# A nanobody against a Pseudomonas LuxR-type protein

The target is an HTH luxR-type domain-containing protein from Pseudomonas.

Target sequence: MYTASPTLLQPKTLPAKPHGYADTPHIPPKLSAKEQQILKWCAIGKSSWEIGRILNCSEAGVNYHFCNIRRKFGVSSRWLALVKALEMGIIHLEREAELHLSAGQKTR

Starting nanobody, numbered sequentially along the chain: QVQLVETGGGLVQPGGSLRLSCTASGFTIGSYLMTWYRQAPGKQRELVAVIMIGGNSTNYTDSVRGRFTISRDNTKNMVYLQMNSLKPEDTAVYYCNVPSLKSWGQGTQVTVSS

Predicted structure:
Amino acid sequence: MYTASPTLLQPKTLPAKPHGYADTPHIPPKLSAKEQQILKWCAIGKSSWEIGRILNCSEAGVNYHFCNIRRKFGVSSRWLALVKALEMGIIHLEREAELHLSAGQKTR
Amino acid sequence: QVQLVETGGGLVQPGGSLRLSCTASGFTIGSYLMTWYRQAPGKQRELVAVIMIGGNSTNYTDSVRGRFTISRDNTKNMVYLQMNSLKPEDTAVYYCNVPSLKSWGQGTQVTVSS
């Protein structure tokens, strides 16, 4: 059965929406240490530019890592990737947020 | 016991506004990334808005950017979604969610119809 056939409110814009129910990542993707760091700073509200300053790399480099992160989660949005990473327990923020909030307050 | 309760849904005309509220209990919202999702009839649940940990940094899906605003009040332990310039395609059940706690509210219906 296709996605909720009665509504068909989804135009046929993509194969990325042909869920029987969901495009589910049955196995959590494996993220590199750099990718995890980027997501943790993202969850604290840092922009790609700010993350680049914190991690000593370019904004473009950070955006490249977000591209890989989105691909690994099978999503088109960094925010959805972040939400999924938190839901799956791939990143943990309680300890990390405390440390980085005290250190990261000086970044733009 | 972690609980999220959404309120504020209803019927509104196109162009109108609604403010959704999410009352949280059993945890302090200020330490968590909070989201709003919505699910229209026959569609998959979609992320609408996110508010980041410890601050007011926010993001939105493109279809609502500039019209919806997510906010929080840590003293009342509440998250809000202000929805302006509502359109028929915004009709959905709206859910408050805390991803790291895998916690969802029951949802509140928003219907935009003339």

Every structure here is computed, as is every verdict on whether binding rises, falls or holds; nothing is measured.

## CDR2 and its partners

We begin with V50K, in the binder's CDR2, where the valine just grazes target W79. In the model, this substitution makes the binder far less sticky toward the target. No reliable bound structure emerges. Presumably a long, charged lysine is hard to accommodate beside a tryptophan ring. The starting design remains the parent, our best design so far.

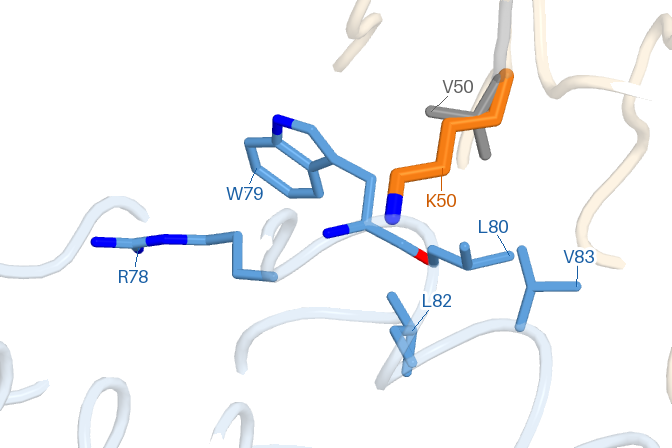
V50K on the parent's pose near target W79, L80 and L82, with the old side chain gray, the new one orange and target residues blue. The close-ups each come from a single predicted structure, whose polar contacts are dashed; the text goes by what most predictions agree on, which may be fewer bonds.

Next comes I53Y/P99M. Binder I53 forms a backbone-to-backbone hydrogen bond with target A43 and leans on target L93, while P99, in CDR3, rests against target V83. Relative to the parent, the pair is predicted to be very detrimental to binding, and we drop it. The model cannot place this variant with confidence. Either larger side chain could crowd its site, but we cannot separate their effects.

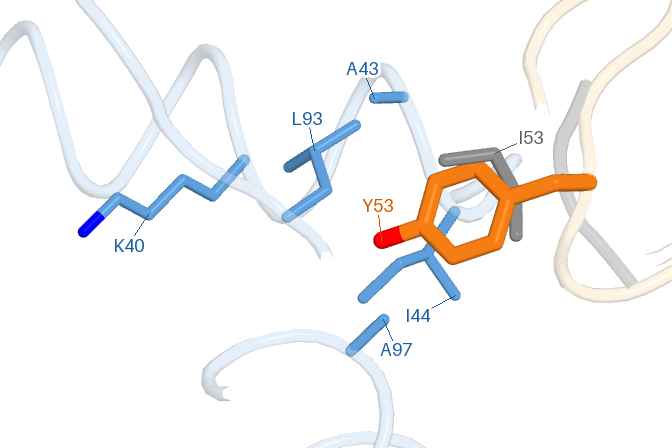
I53Y on the parent's pose, near target A43, I44 and L93.

Now take M52Q/I53K, which changes that same isoleucine and the methionine lying against target A43, G45, W79 and L82. After these substitutions, the binder is expected to bind much more loosely, so the parent stays. There is no dependable complex to inspect. Burying a charge at 53 may be costly, although the glutamine could also contribute.

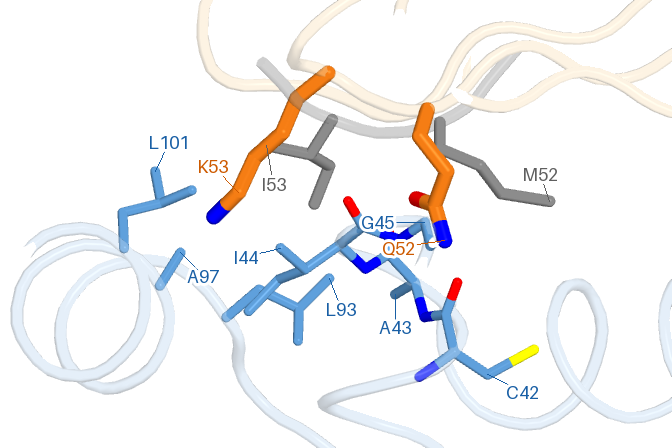
M52Q/I53K on the parent's pose, near target A43, I44, G45 and L93.

The next step is N59L/S100D. In CDR2, N59 both touches and hydrogen-bonds to target W79; in CDR3, S100 brushes target L86. The pair is predicted to leave the binder far less sticky, and is set aside. Its placement is uncertain. Leucine cannot make the side-chain hydrogen bond, and aspartate brings charge close to a leucine, so either could be responsible.

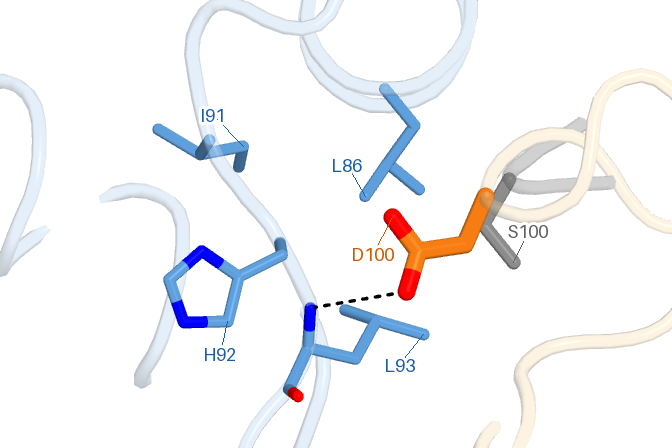
S100D, with target L86, I91, H92 and L93.

G54N/N56D changes two CDR2 residues that have no steady hold on the target. The pair is computed to be beneficial for binding, and becomes our new parent. The binder shifts, and N54 settles against target I44, their backbones joined by a hydrogen bond. D56 makes no lasting contact. Extending the backbone pairing beside binder I53 is a plausible explanation, though neither substitution is tested alone.

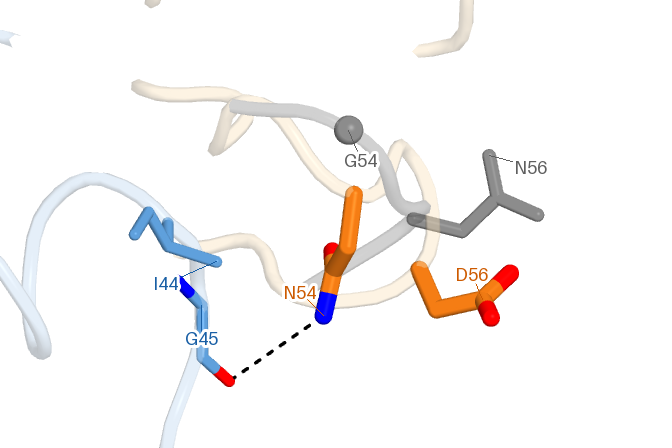
G54N/N56D, with target I44 and G45.

From there we try I53W/K102R. Binder I53 now touches target A43, I44 and L93, still with its backbone bond to A43, and K102 in CDR3 only skims target E87. After this change, predicted binding is much weaker, and we keep the parent. R102 hydrogen-bonds to the backbone of target E87, but W53 loses the A43 bond and merely grazes target I44 and R95. As the binder moves, its L33 leaves target A43 and its M52 leaves target G45 and L82. The bulky ring may be prying the surfaces apart.

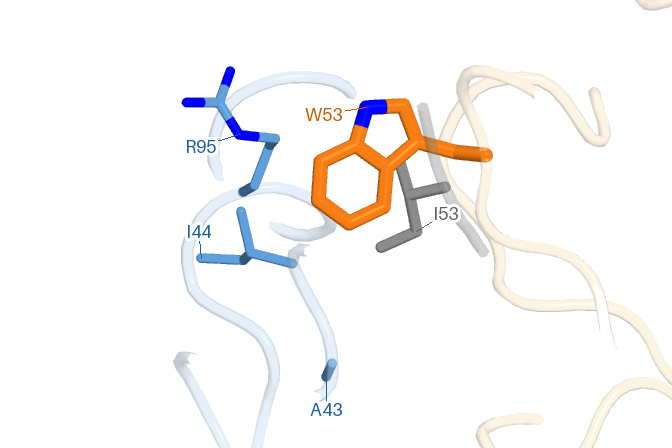
I53W, with target A43, I44 and R95.

## CDR3 and the surrounding loops

Consider L101D/S103E, at two binder CDR3 positions without steady target contacts. The model makes this variant less sticky, so it goes no further. Neither acid finds a lasting partner. The binder repositions and its Y37 gains a hydrogen bond to target E87, but binder L33, L47 and I53 lose target L86, L80 and L93, respectively. Those hydrophobic contacts may be worth more than the new bond.

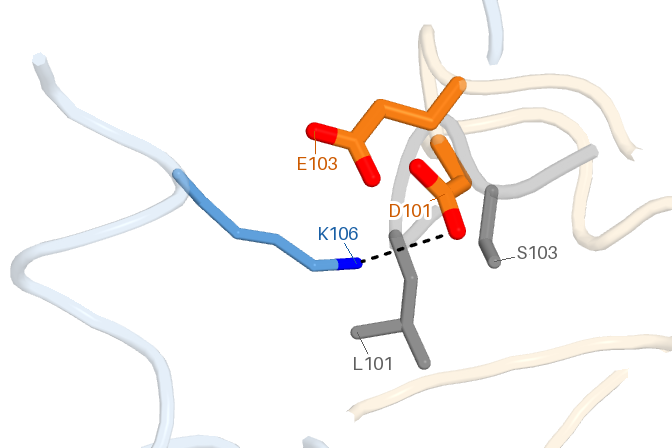
L101D/S103E, with target K106.

S103Q changes that unengaged serine alone. It is expected to be neutral for binding, and the parent stands. The glutamine also stays clear of the target, while a shift brings binder V50 against target W79. A side chain with no partner apparently has little to add.

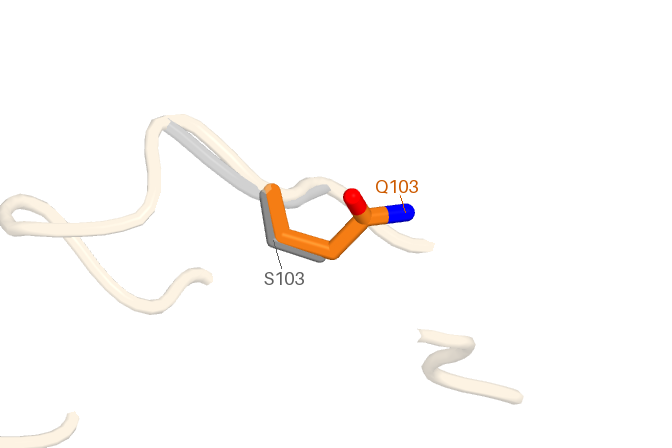
S103Q, with no target residue close enough to be drawn.

Then comes L33H/L101V. Binder L33, in CDR1, nestles against target A43, L82 and L86, whereas binder L101 has no regular partner. With both replaced, the binder is predicted to bind much more loosely, and we discard it. No convincing arrangement is found. A polar histidine in that greasy patch is the natural suspect, but the valine is not cleared.

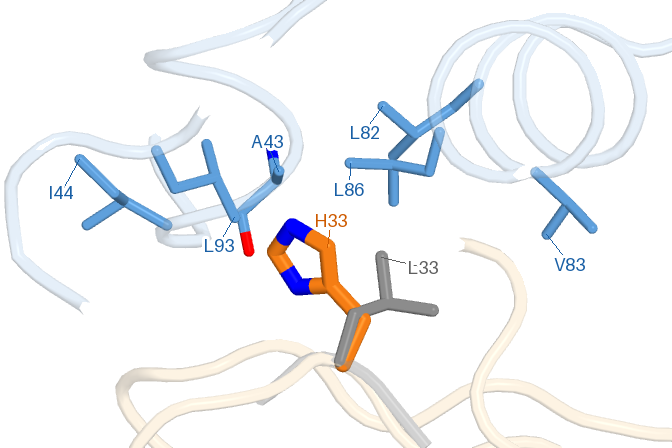
L33H on the parent's pose, near target A43, L82 and L86.

N54Y/P99Y puts tyrosines where the binder meets target I44 and V83, respectively. The computed result is a far less sticky binder, which we leave behind. We have no trustworthy structure for it. The rings may be too large, or replacing proline may loosen CDR3.

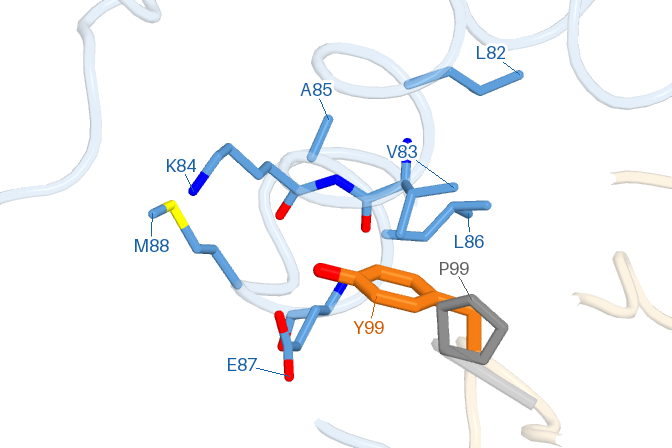
P99Y on the parent's pose, near target V83, L86 and E87.

P99K/S103E again replaces the proline beside target V83, together with the free serine. Against the parent, this is predicted to be very detrimental, so neither is kept. The binder shifts, K99 lies against target L86 instead of V83, and E103 has no steady contact. Every variant lacking P99 has fared badly, suggesting that its compact ring matters, but each carried a second substitution.

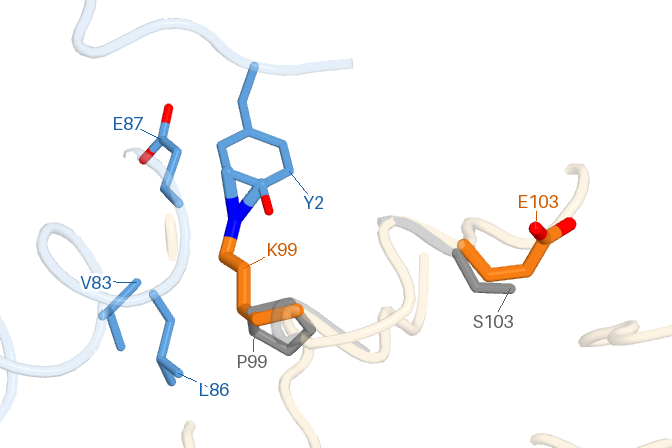
P99K/S103E, with target V83, L86 and E87.

What about L101Y, at the binder's unengaged leucine? After this step, modelled binding is about as before, and the parent is unchanged. The tyrosine reaches target L99 and A103. In the altered pose, binder V2 and F27 also meet target L99, and binder S31 meets target R95. However, the contacts with target L80, L86 and L93 made by binder L47, L33 and I53 disappear. Gains and losses seem to cancel.

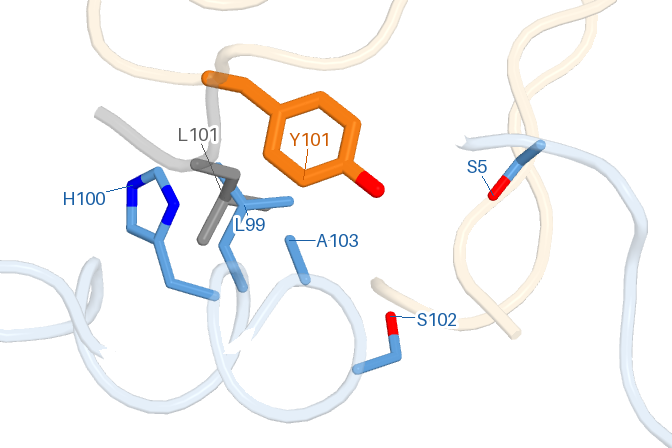
L101Y, with target L99, H100 and A103.

I53A trims the binder side chain that touches target A43, I44 and L93. In the model, it renders the binder far less sticky, so isoleucine stays. The binder moves, and alanine keeps the backbone bond to A43 but loses the side-chain packing. This single substitution suggests that the bond is not enough. Since tyrosine, lysine and tryptophan also appear in poorly faring variants, the site probably wants a medium-sized hydrophobic group.

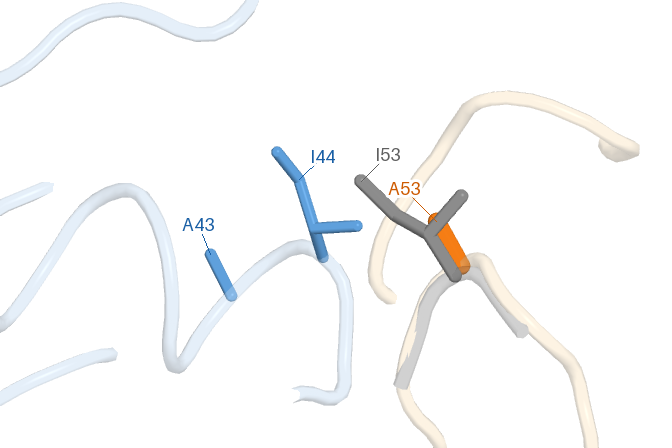
I53A, with target A43 and I44.

Next is I29V/S100E. Binder I29, in CDR1, has no steady contact, and S100 now sits against target L86. The pair is expected to benefit binding, and we adopt it as the parent. V29 stays out of contact. E100 retains L86, hydrogen-bonds to the backbone of target L93 and forms a salt bridge with target R95. As the pose adjusts, binder S31 and Y32 also engage R95, although I53 loses target I44 and S57 loses a bond to target G45.

Glutamate plausibly spans the hydrophobic surface and delivers its charge beyond it, which the shorter aspartate tried earlier might not manage. Both acids came with other substitutions, so this remains an inference.

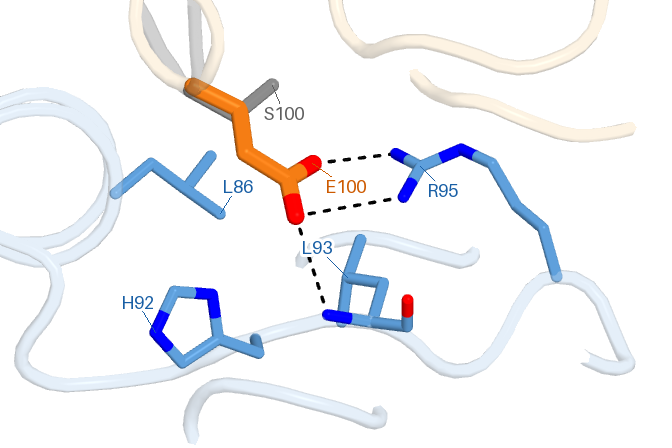
S100E, with target L86, L93 and R95.

## CDR1 and CDR2 at the center

M52S shortens the binder methionine that lies against target A43, G45, W79 and L82. After this substitution, the binder is predicted to bind more tightly, and we carry it forward. Serine only lightly touches target residues C42 through G45, but its neighbors rearrange. Binder I53 regains target I44, and S57 recovers its bond to the G45 backbone and meets target W79. Meanwhile, binder L47 loses target W79, N59 loses its hydrogen bond there, and P99 loses target E87. Perhaps a small residue lets CDR2 seat more closely, something the larger glutamine would not have offered.

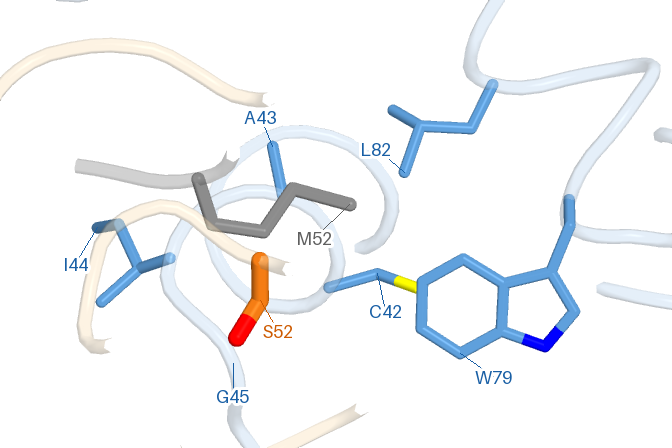
M52S, with target A43, G45, W79 and L82.

L33R replaces the binder leucine that contacts target A43, L82 and L86. The prediction is a far less sticky binder, so the parent holds. No credible complex is obtained. Here the substitution stands alone, and together with the histidine variant it suggests that this hydrophobic patch rejects polar or charged groups.

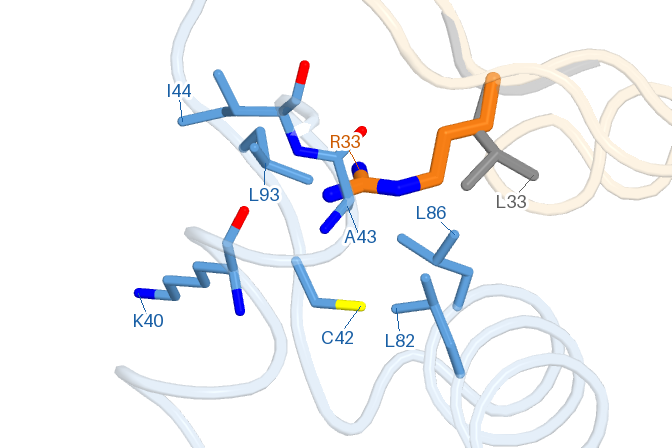
L33R on the parent's pose, near target A43, L82 and L86.

Now Y32F/N54S. Binder Y32 rests against target R95, and N54 touches target I44 and hydrogen-bonds to its backbone. The pair is computed to be neutral for binding, and is not adopted. Despite a shift, F32 and S54 preserve those interactions. The tyrosine hydroxyl looks dispensable, and either small polar residue appears to serve at 54.

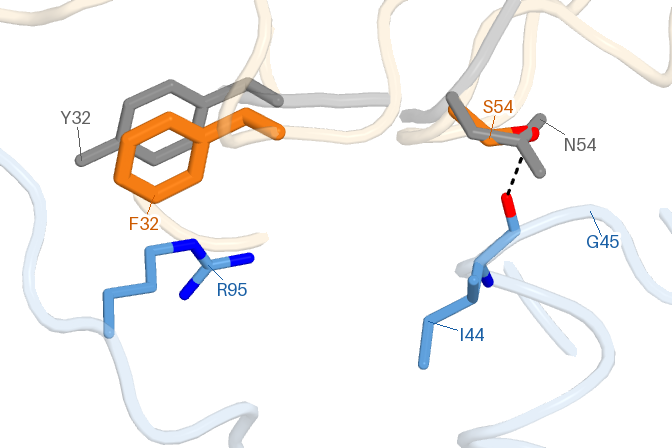
Y32F/N54S, with target I44, G45 and R95.

## What the target wants

The best design carries I29V/M52S/G54N/N56D/S100E. It is predicted to bind far better than the starting nanobody, with a confidently modelled interface.

Final sequence: QVQLVETGGGLVQPGGSLRLSCTASGFTVGSYLMTWYRQAPGKQRELVAVISINGDSTNYTDSVRGRFTISRDNTKNMVYLQMNSLKPEDTAVYYCNVPELKSWGQGTQVTVSS

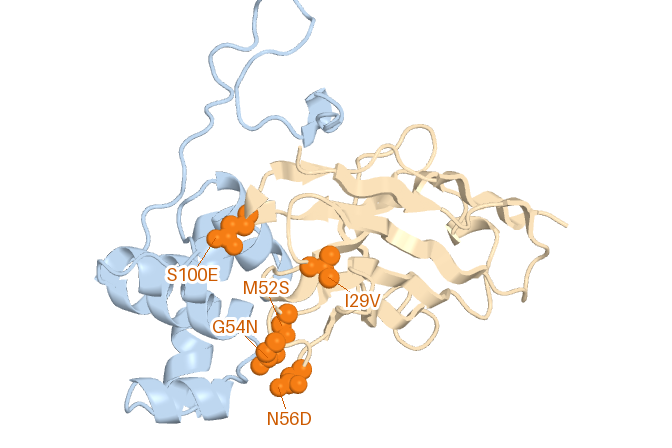
The final complex, with the target pale blue, the binder pale orange and side chains that differ from the start as orange spheres.

The predictions favor a hydrophobic center of modestly sized side chains. Binder L33 covers target A43, L82 and L86, and binder I53 fits against target A43, I44 and L93; single substitutions support both. Binder V50 at target W79 and, less certainly, P99 at target V83 are also worth keeping.

Beside that center, they favor a CDR2 that bonds to the backbone of target A43, I44 and G45, through binder positions 53, 54 and 57. That goes with a small serine at 52 and asparagine or serine at 54. At the edge, they favor glutamate at binder 100, reaching target R95, with an aromatic ring at binder 32 alongside.

They argue against charge at binder 33 or 50, against shrinking 53 and, more tentatively, against large rings at 53, 54 or 99. Binder positions 101 and 103 tolerate some change without predicted gain, and new outlying contacts seem to offer little when they cost the hydrophobic center.